Antibody Fv variants against a carrier domain-containing protein

The target is a carrier domain-containing protein from the Rhizobium/Agrobacterium group.

Target sequence: MQSVNDRVIVVIGDTFGLASDDISLEDTADDIDGWDSLNHVTLMLRLSREFGIHIQPTETEGLANVGALVEFIQSKIA

Starting Fv, with each chain numbered sequentially: VH: QVQLVQSGAEVKKPGSSVKVSCKASGGSLNNYRTSWVRQAPGQGLEWMGGILLRFDKINYAQKFQGRVTITADESSAYMELSSLRSEDTAVYYCATSEFETGGGASEYWGQGTLVTVSS VL: DIQMTQSPSTLSASVGDRVTITCRASQNIRKKLAWYQQKPGKAPNLLIYKASNLETGVPSRFSGSGSGTEFTLTISSLQPDDLATYYCQQLSGLSTFGQGTKVEVK

A model of the two together, with the target as the first chain:
């Protein structure tokens, strides 16, 4: 099974048209083209589906980077 | 911010292994990407690999895959290079990037460890 | 692997000159590039991260620009303290450095 890290990165890549190798845990939303408020909502819906959880987009708007998002999801599924 | 102090210089025979340590103070390595970079005499910088301790994520440069092992805990990082050859003679650096701000770029560097491989 | 080609290899300049160093990536790395300065016998120092962001404590005469495959480090007015070797580093895939640019006094 893929790690939570790898699964989040795949969903981000699918959402923004990036290869997984081009996404790092240190990336911020500003580092990823197209990561605006509309697409943030889309990403949260896709992550909710991927992990079988419910994520309100407002819960994740202040997170520093992709790694912080991974940690948020880990806390939700624990 | 974090300060990095490396183990002392080593002289090794071809075919042996070396393990270089990097002790962090002023911060936990759990909050950094730690990279290993080497520089042969008169040559440029060469990235060997790195570890994101917080996420148990380790990457190695293809050139060193199978010969290099990188490990860390919150206070120290280690790099072991096996099957040493004379071409491995270099200064070995550990370097850290703040996870939340640096984008992987290395803000802090150890003083370097000279490893000499000779018969 | 992503190849980083740095030019020139050596650059002679006078104090006060505008200095430009270029790195080219073999593929699109967006803005995932850092610049370092290294003086003999010392570890490298970070100058620029994410192509254009100045590291804390670095003089404002240093600037970085570029995205995609072409990147430039500029020193607007060369000072004696800036005589060093400069390296770019890509951080998009498995990291690689450029070959270095030595800046010397003319």

Every structure here, and every verdict on binding, comes from computation and not from measurement.

1. What happens with heavy-chain p.Phe99Arg? In the starting design, the first template, this CDR-H3 phenylalanine lies against target Leu25, Glu26, Asn65 and Gly67 and makes a backbone hydrogen bond with Asn65. The variant ranks far worse and is dropped. It cannot be placed reliably on the target. The site probably needs the ring's broad nonpolar face, which a flexible, charged arginine cannot supply even with Glu26 nearby.

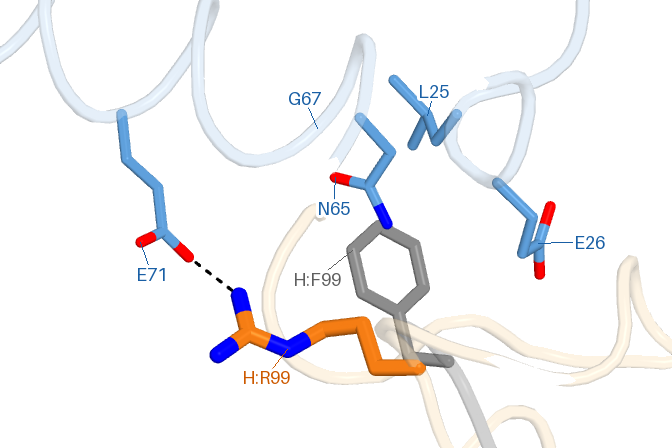
Heavy-chain p.Phe99Arg beside target Leu25, Glu26, Asn65, Gly67 and Glu71, with the old side chain gray, the new one orange and target residues blue. Each close-up shows one of several predicted models, with close polar atoms joined by dashes; the text goes by what most predictions agree on, which may be fewer bonds.

2. How does light-chain p.Ser92Tyr fare? This CDR-L3 serine only grazes target Asp21 and Asp22. With tyrosine the design ranks far worse, so the template stands. No dependable binding arrangement emerges. Since the serine contributes little direct contact, the likelier trouble is a bulky ring crowding the target or the neighboring antibody loops.

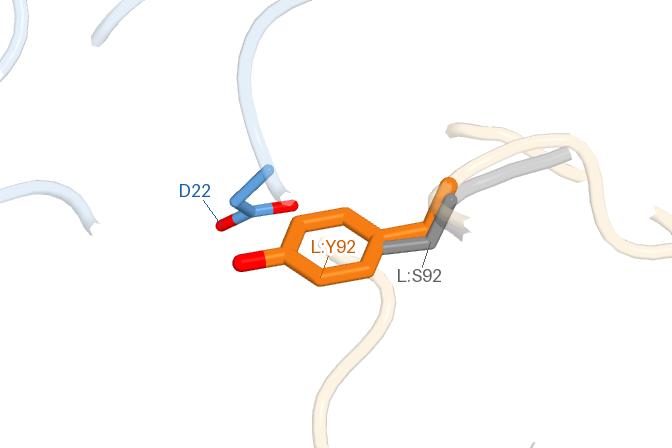
Light-chain p.Ser92Tyr near target Asp22, with the variant laid onto the earlier design's pose.

3. What does heavy-chain p.Gly104Leu do? The glycine, in CDR-H3, makes only faint contact with target Glu26. This variant ranks better and becomes the template. Leu104 rests against target Ser24 and Glu26, while heavy-chain Glu100 loses its close fit with target Ala64. Leucine plausibly fills space that glycine leaves empty, since even polar residues offer carbon atoms for a nonpolar neighbor to cover.

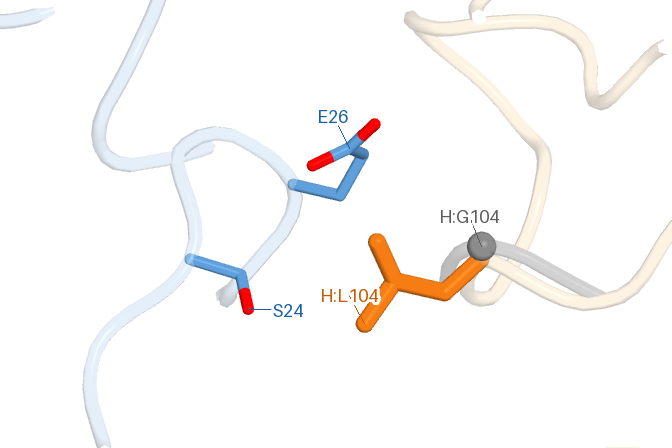
Heavy-chain p.Gly104Leu with target Ser24 and Glu26.

4. What follows from heavy-chain p.Arg54Ala? This CDR-H2 arginine forms a salt bridge with Glu71, on a target helix. The ranking is about the same, and the template keeps arginine. Alanine has no lasting contact with the target, so the bridge appears dispensable. A charge pair open to water often gains little, because both partners are already well solvated when apart.

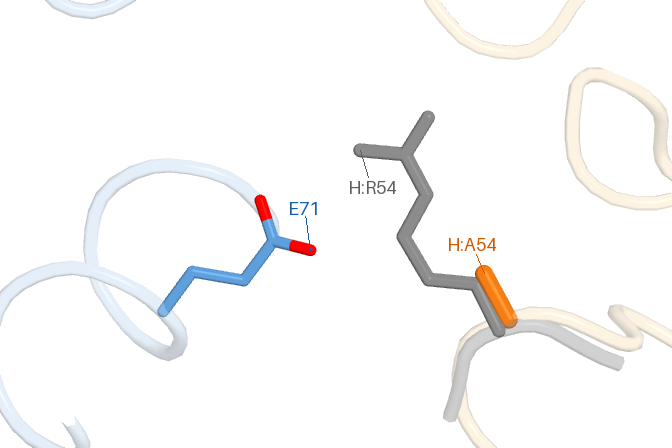
Heavy-chain p.Arg54Ala with target Glu71.

5. And light-chain p.Arg30Ser? In the template, this CDR-L1 arginine hydrogen-bonds to the backbone of target Asp22 and Asp31 and pairs with the charge of Asp27. The variant ranks worse and is set aside. Serine holds no steady contact, and light-chain Lys32 also loses its hydrogen bond to target Ser24. Arginine's reach and spread of hydrogen-bond donors seem to tie this acidic stretch together in a way that a short, neutral side chain cannot.

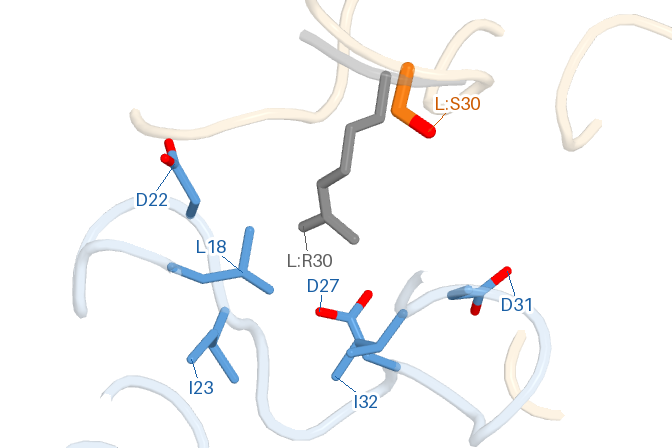
Light-chain p.Arg30Ser with target Leu18, Asp22, Ile23, Asp27, Asp31 and Ile32.

6. Where does heavy-chain p.Glu100Asp lead? The CDR-H3 glutamate just brushes target Asn65. The variant ranks about level with the template, which is retained. Aspartate brushes Asn65 in the same way. Shortening the side chain while keeping its charge probably matters little at so marginal a contact.

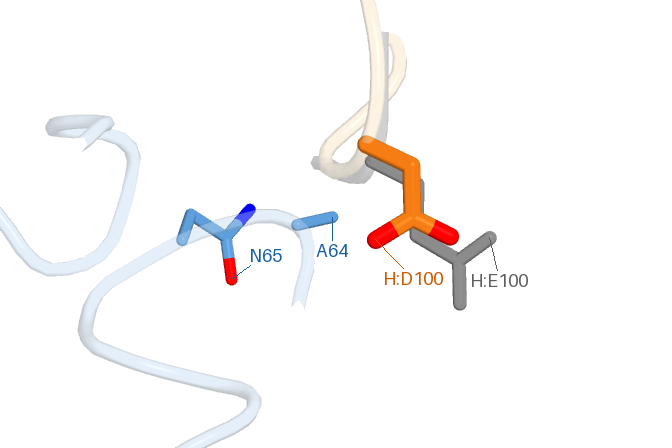
Heavy-chain p.Glu100Asp with target Ala64 and Asn65.

7. What is the effect of heavy-chain p.Phe55Arg? This CDR-H2 ring sits against target Leu25 and the helix residues Gly67, Val70 and Glu71. Far worse is how the variant ranks, and phenylalanine stays. The prediction no longer settles on a trustworthy complex. Although Glu71 offers an opposite charge, the rest of the patch is nonpolar, and pressing arginine against leucine and valine would likely cost more than a salt bridge could repay.

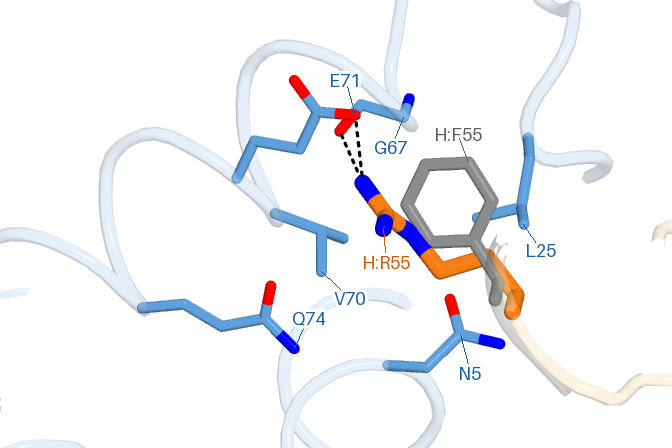
Heavy-chain p.Phe55Arg with target Asn5, Leu25, Gly67, Val70, Glu71 and Gln74.

8. What comes of combining light-chain p.Leu91Val, p.Gly93Asn and p.Leu94Ile? Within CDR-L3, Leu91 skims target Ser24, Gly93 skims target Asp21, and Leu94 has no regular target partner. The combination ranks better, and all three replacements enter the template. Asn93 hydrogen-bonds to the backbone of target Ile23 and to Ser24, against which it also nestles. Val91 and Ile94 make no sustained target contact. An amide suits such a polar loop and offers a plausible explanation, but the replacements arrive together, so none can be credited alone.

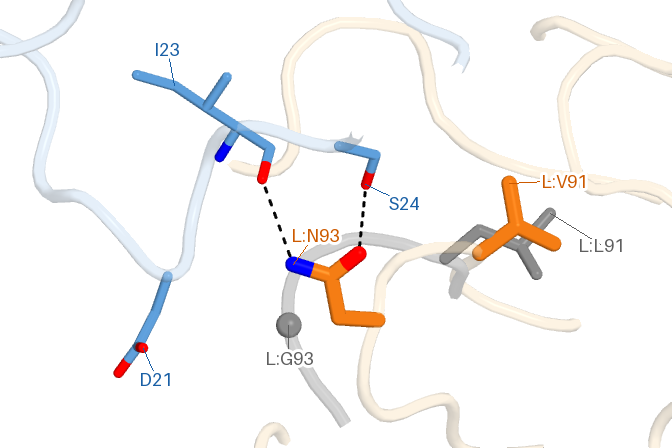
Light-chain p.Gly93Asn and p.Leu91Val with target Asp21, Ile23 and Ser24, with the old binder laid onto the new pose.

9. How does heavy-chain p.Arg54Asn do together with light-chain p.Arg30Lys and p.Ser92Tyr? Arg54 bridges to target Glu71, and Ser92 now lightly touches target Ser24. Arg30 lies against target Leu18 while keeping its bonds to Asp22, Asp27 and Asp31. The variant ranks far worse and is discarded. Its position on the target is too uncertain to read contacts from. Tyr92 is the leading suspect, having caused a similar fall alone, so this result cannot tell us whether lysine can stand in for Arg30.

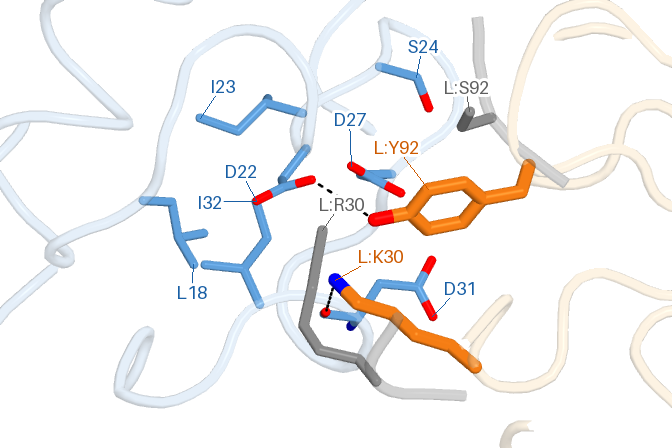
Light-chain p.Arg30Lys and p.Ser92Tyr with target Leu18, Asp22, Ile23, Ser24, Asp27, Asp31 and Ile32.

10. What about heavy-chain p.Arg33Ile, p.Arg54Lys and p.Leu104Lys? Arg33, in CDR-H1, forms a salt bridge with target Glu26, Leu104 leans on that same glutamate, and Arg54 pairs with target Glu71. Together the replacements rank far worse, leaving the template as it is. Yet Lys54 keeps the bridge to Glu71, Ile33 touches Glu26, and Lys104 both lies against Glu26 and pairs with its charge. These contacts do not readily explain so large a fall. A bridge from position 104 may be a poor substitute for that of Arg33, or the nonpolar leucine may be missed.

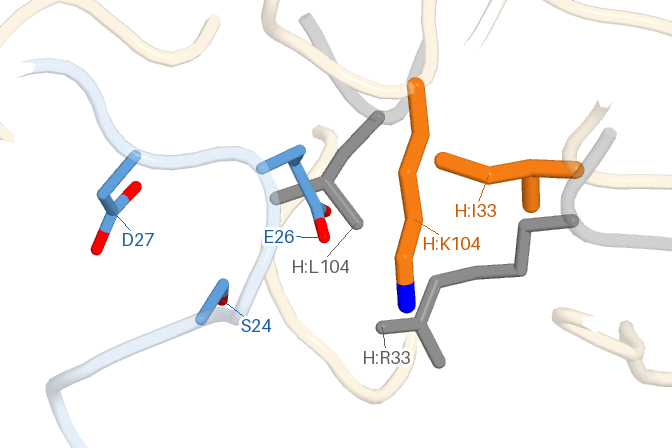
Heavy-chain p.Leu104Lys and p.Arg33Ile with target Ser24, Glu26 and Asp27.

11. What results from heavy-chain p.Glu100His with light-chain p.Ser92Leu and p.Asn93Trp? Glu100 and Ser92 have only glancing contact with target Asn65 and Ser24, respectively, whereas Asn93 hydrogen-bonds to the target's Ile23 backbone and fits against Ser24, bonding to it too. This set ranks worse and is not kept. His100 grazes target Ala64 and Asn65, Leu92 grazes Asp21 and Asp22, and Trp93 grazes Asp21 and Ser24. Heavy-chain Arg54 also settles more closely against target Glu71. Losing the asparagine's hydrogen bonds without gaining a snug fit is a likely cause, though the other replacements may share the blame.

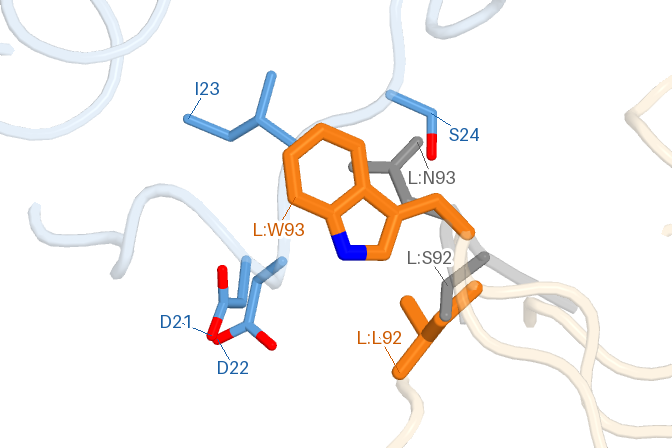
Light-chain p.Asn93Trp and p.Ser92Leu with target Asp21, Asp22, Ile23 and Ser24.

12. What does heavy-chain p.Arg33Glu bring? The template's arginine is salt-bridged to target Glu26. Reversing its charge makes the design rank far worse, and arginine remains. Glu33 puts a negative charge close to Glu26, and light-chain Asn93 no longer fits closely against target Ser24. Attraction has presumably become repulsion. Both variants that remove Arg33 fare badly, which suggests that this bridge matters more than the one to Glu71.

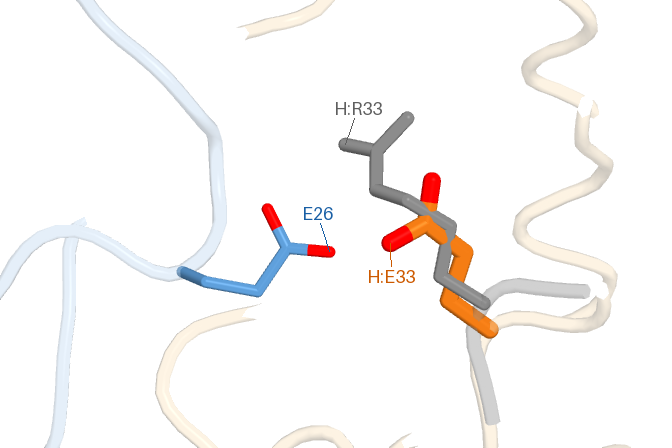
Heavy-chain p.Arg33Glu with target Glu26.

13. How does heavy-chain p.Phe55Met compare? The phenylalanine still covers target Leu25, Gly67, Val70 and Glu71. There is no real change in rank, and the template is unaltered. Methionine covers the same residues. Taken with the arginine result at this position, that suggests the patch needs a sizable nonpolar side chain, though not necessarily an aromatic one.

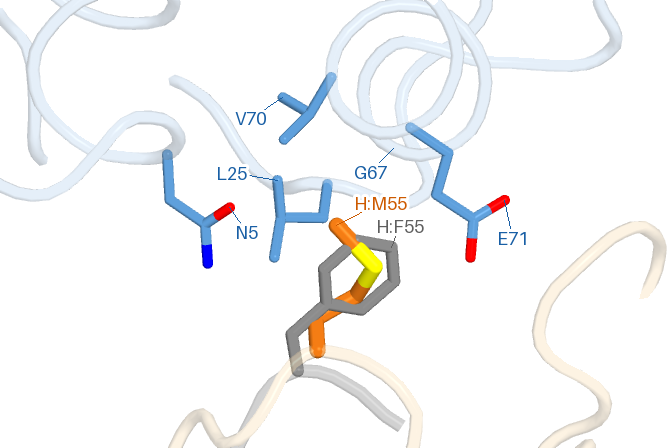
Heavy-chain p.Phe55Met with target Asn5, Leu25, Gly67, Val70 and Glu71.

14. What happens when heavy-chain p.Arg54Gly and p.Phe99Tyr join light-chain p.Arg30Tyr? Arg54 pairs with target Glu71, and Phe99 lies against target Leu25, Glu26 and Asn65. Arg30 contacts target Leu18, the backbone of Asp22 and Asp31, and the charge of Asp27. The variant ranks far worse and goes no further. No credible docking is predicted. Losing Arg30 is already costly when serine takes its place, tyrosine's hydroxyl may fit poorly at position 99, and glycine may loosen CDR-H2, but these effects cannot be separated.

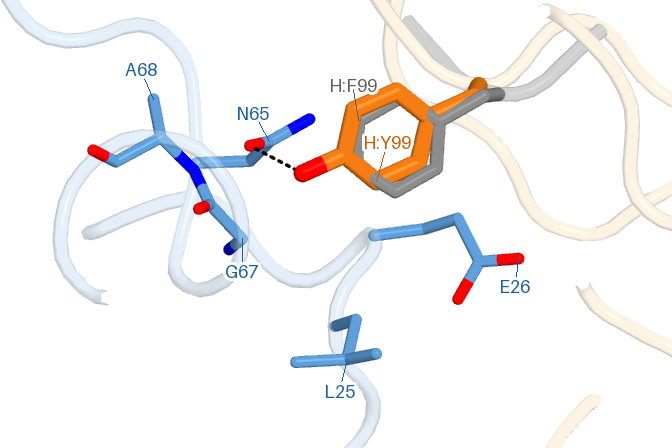
Heavy-chain p.Phe99Tyr with target Leu25, Glu26, Asn65, Gly67 and Ala68.

15. What does heavy-chain p.Ser106Leu do? This CDR-H3 serine has no consistent contact with the target. The variant ranks better and takes over as the template. Leucine makes no consistent target contact either, and light-chain Lys32 loses its hydrogen bond to the backbone of target Asp22. The contacts therefore do not explain the gain. An effect on the shape of CDR-H3 is possible but remains a guess.

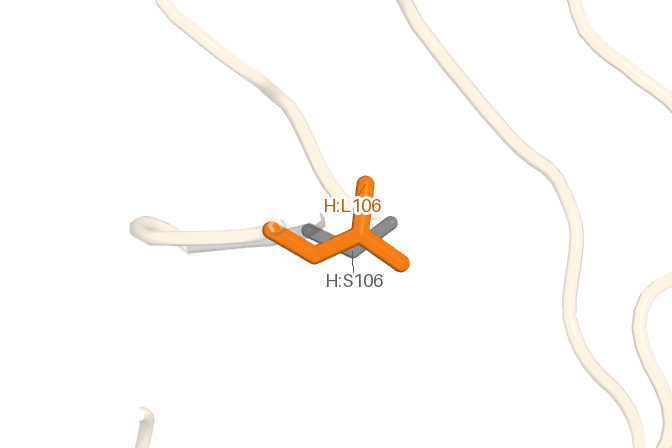
Heavy-chain p.Ser106Leu, with no target residue close enough to be drawn.

Variant 15 is the best overall, and it ranks far better than the starting design, with a confidently predicted interface. It carries heavy-chain p.Gly104Leu and p.Ser106Leu and light-chain p.Leu91Val, p.Gly93Asn and p.Leu94Ile.

Final Fv: VH: QVQLVQSGAEVKKPGSSVKVSCKASGGSLNNYRTSWVRQAPGQGLEWMGGILLRFDKINYAQKFQGRVTITADESSAYMELSSLRSEDTAVYYCATSEFETGGLALEYWGQGTLVTVSS VL: DIQMTQSPSTLSASVGDRVTITCRASQNIRKKLAWYQQKPGKAPNLLIYKASNLETGVPSRFSGSGSGTEFTLTISSLQPDDLATYYCQQVSNISTFGQGTKVEVK

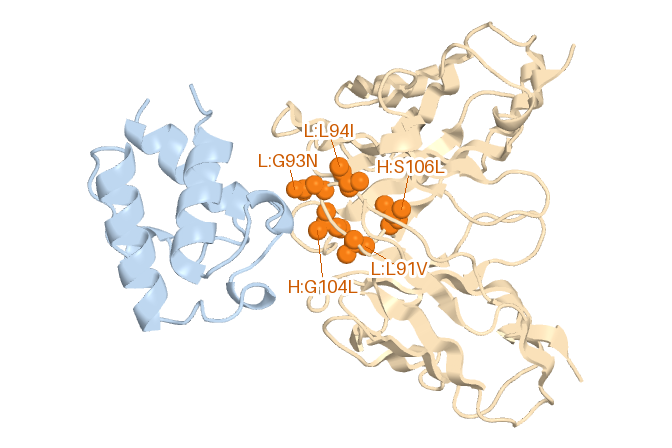
The whole final complex, with the target pale blue, the binder pale orange and the side chains that differ from the start as orange spheres.

What does this target want from a binder? The predictions favor nonpolar cover over target Leu25 and the nearby helix: phenylalanine at heavy-chain 99 and phenylalanine or methionine at heavy-chain 55, with heavy-chain Leu52 alongside. They also favor leucine at heavy-chain 104, against target Ser24 and Glu26, and at heavy-chain 106 for reasons that are unclear.

Around that patch, the predictions favor positive charges and hydrogen-bond donors facing the target's acidic stretch. Heavy-chain Arg33 meets target Glu26, and light-chain Arg30 meets Asp27 and the backbone of Asp22 and Asp31. Light-chain Asn93, adopted along with Val91 and Ile94, bonds to target Ile23 and Ser24. In the final model, light-chain Lys32 and Lys50 and heavy-chain Lys57 also pair with target Asp27, Asp31 and Asp6, respectively, though no variant tests them. Heavy-chain 54 tolerates alanine, and heavy-chain 100 tolerates aspartate.

The predictions weigh against arginine at heavy-chain 55 or 99, a negative charge at heavy-chain 33, a short neutral side chain at light-chain 30 and a bulky ring at light-chain 92. Acidic as this target is, positive charge appears to suit only particular positions, and the nonpolar patch is best met with nonpolar side chains.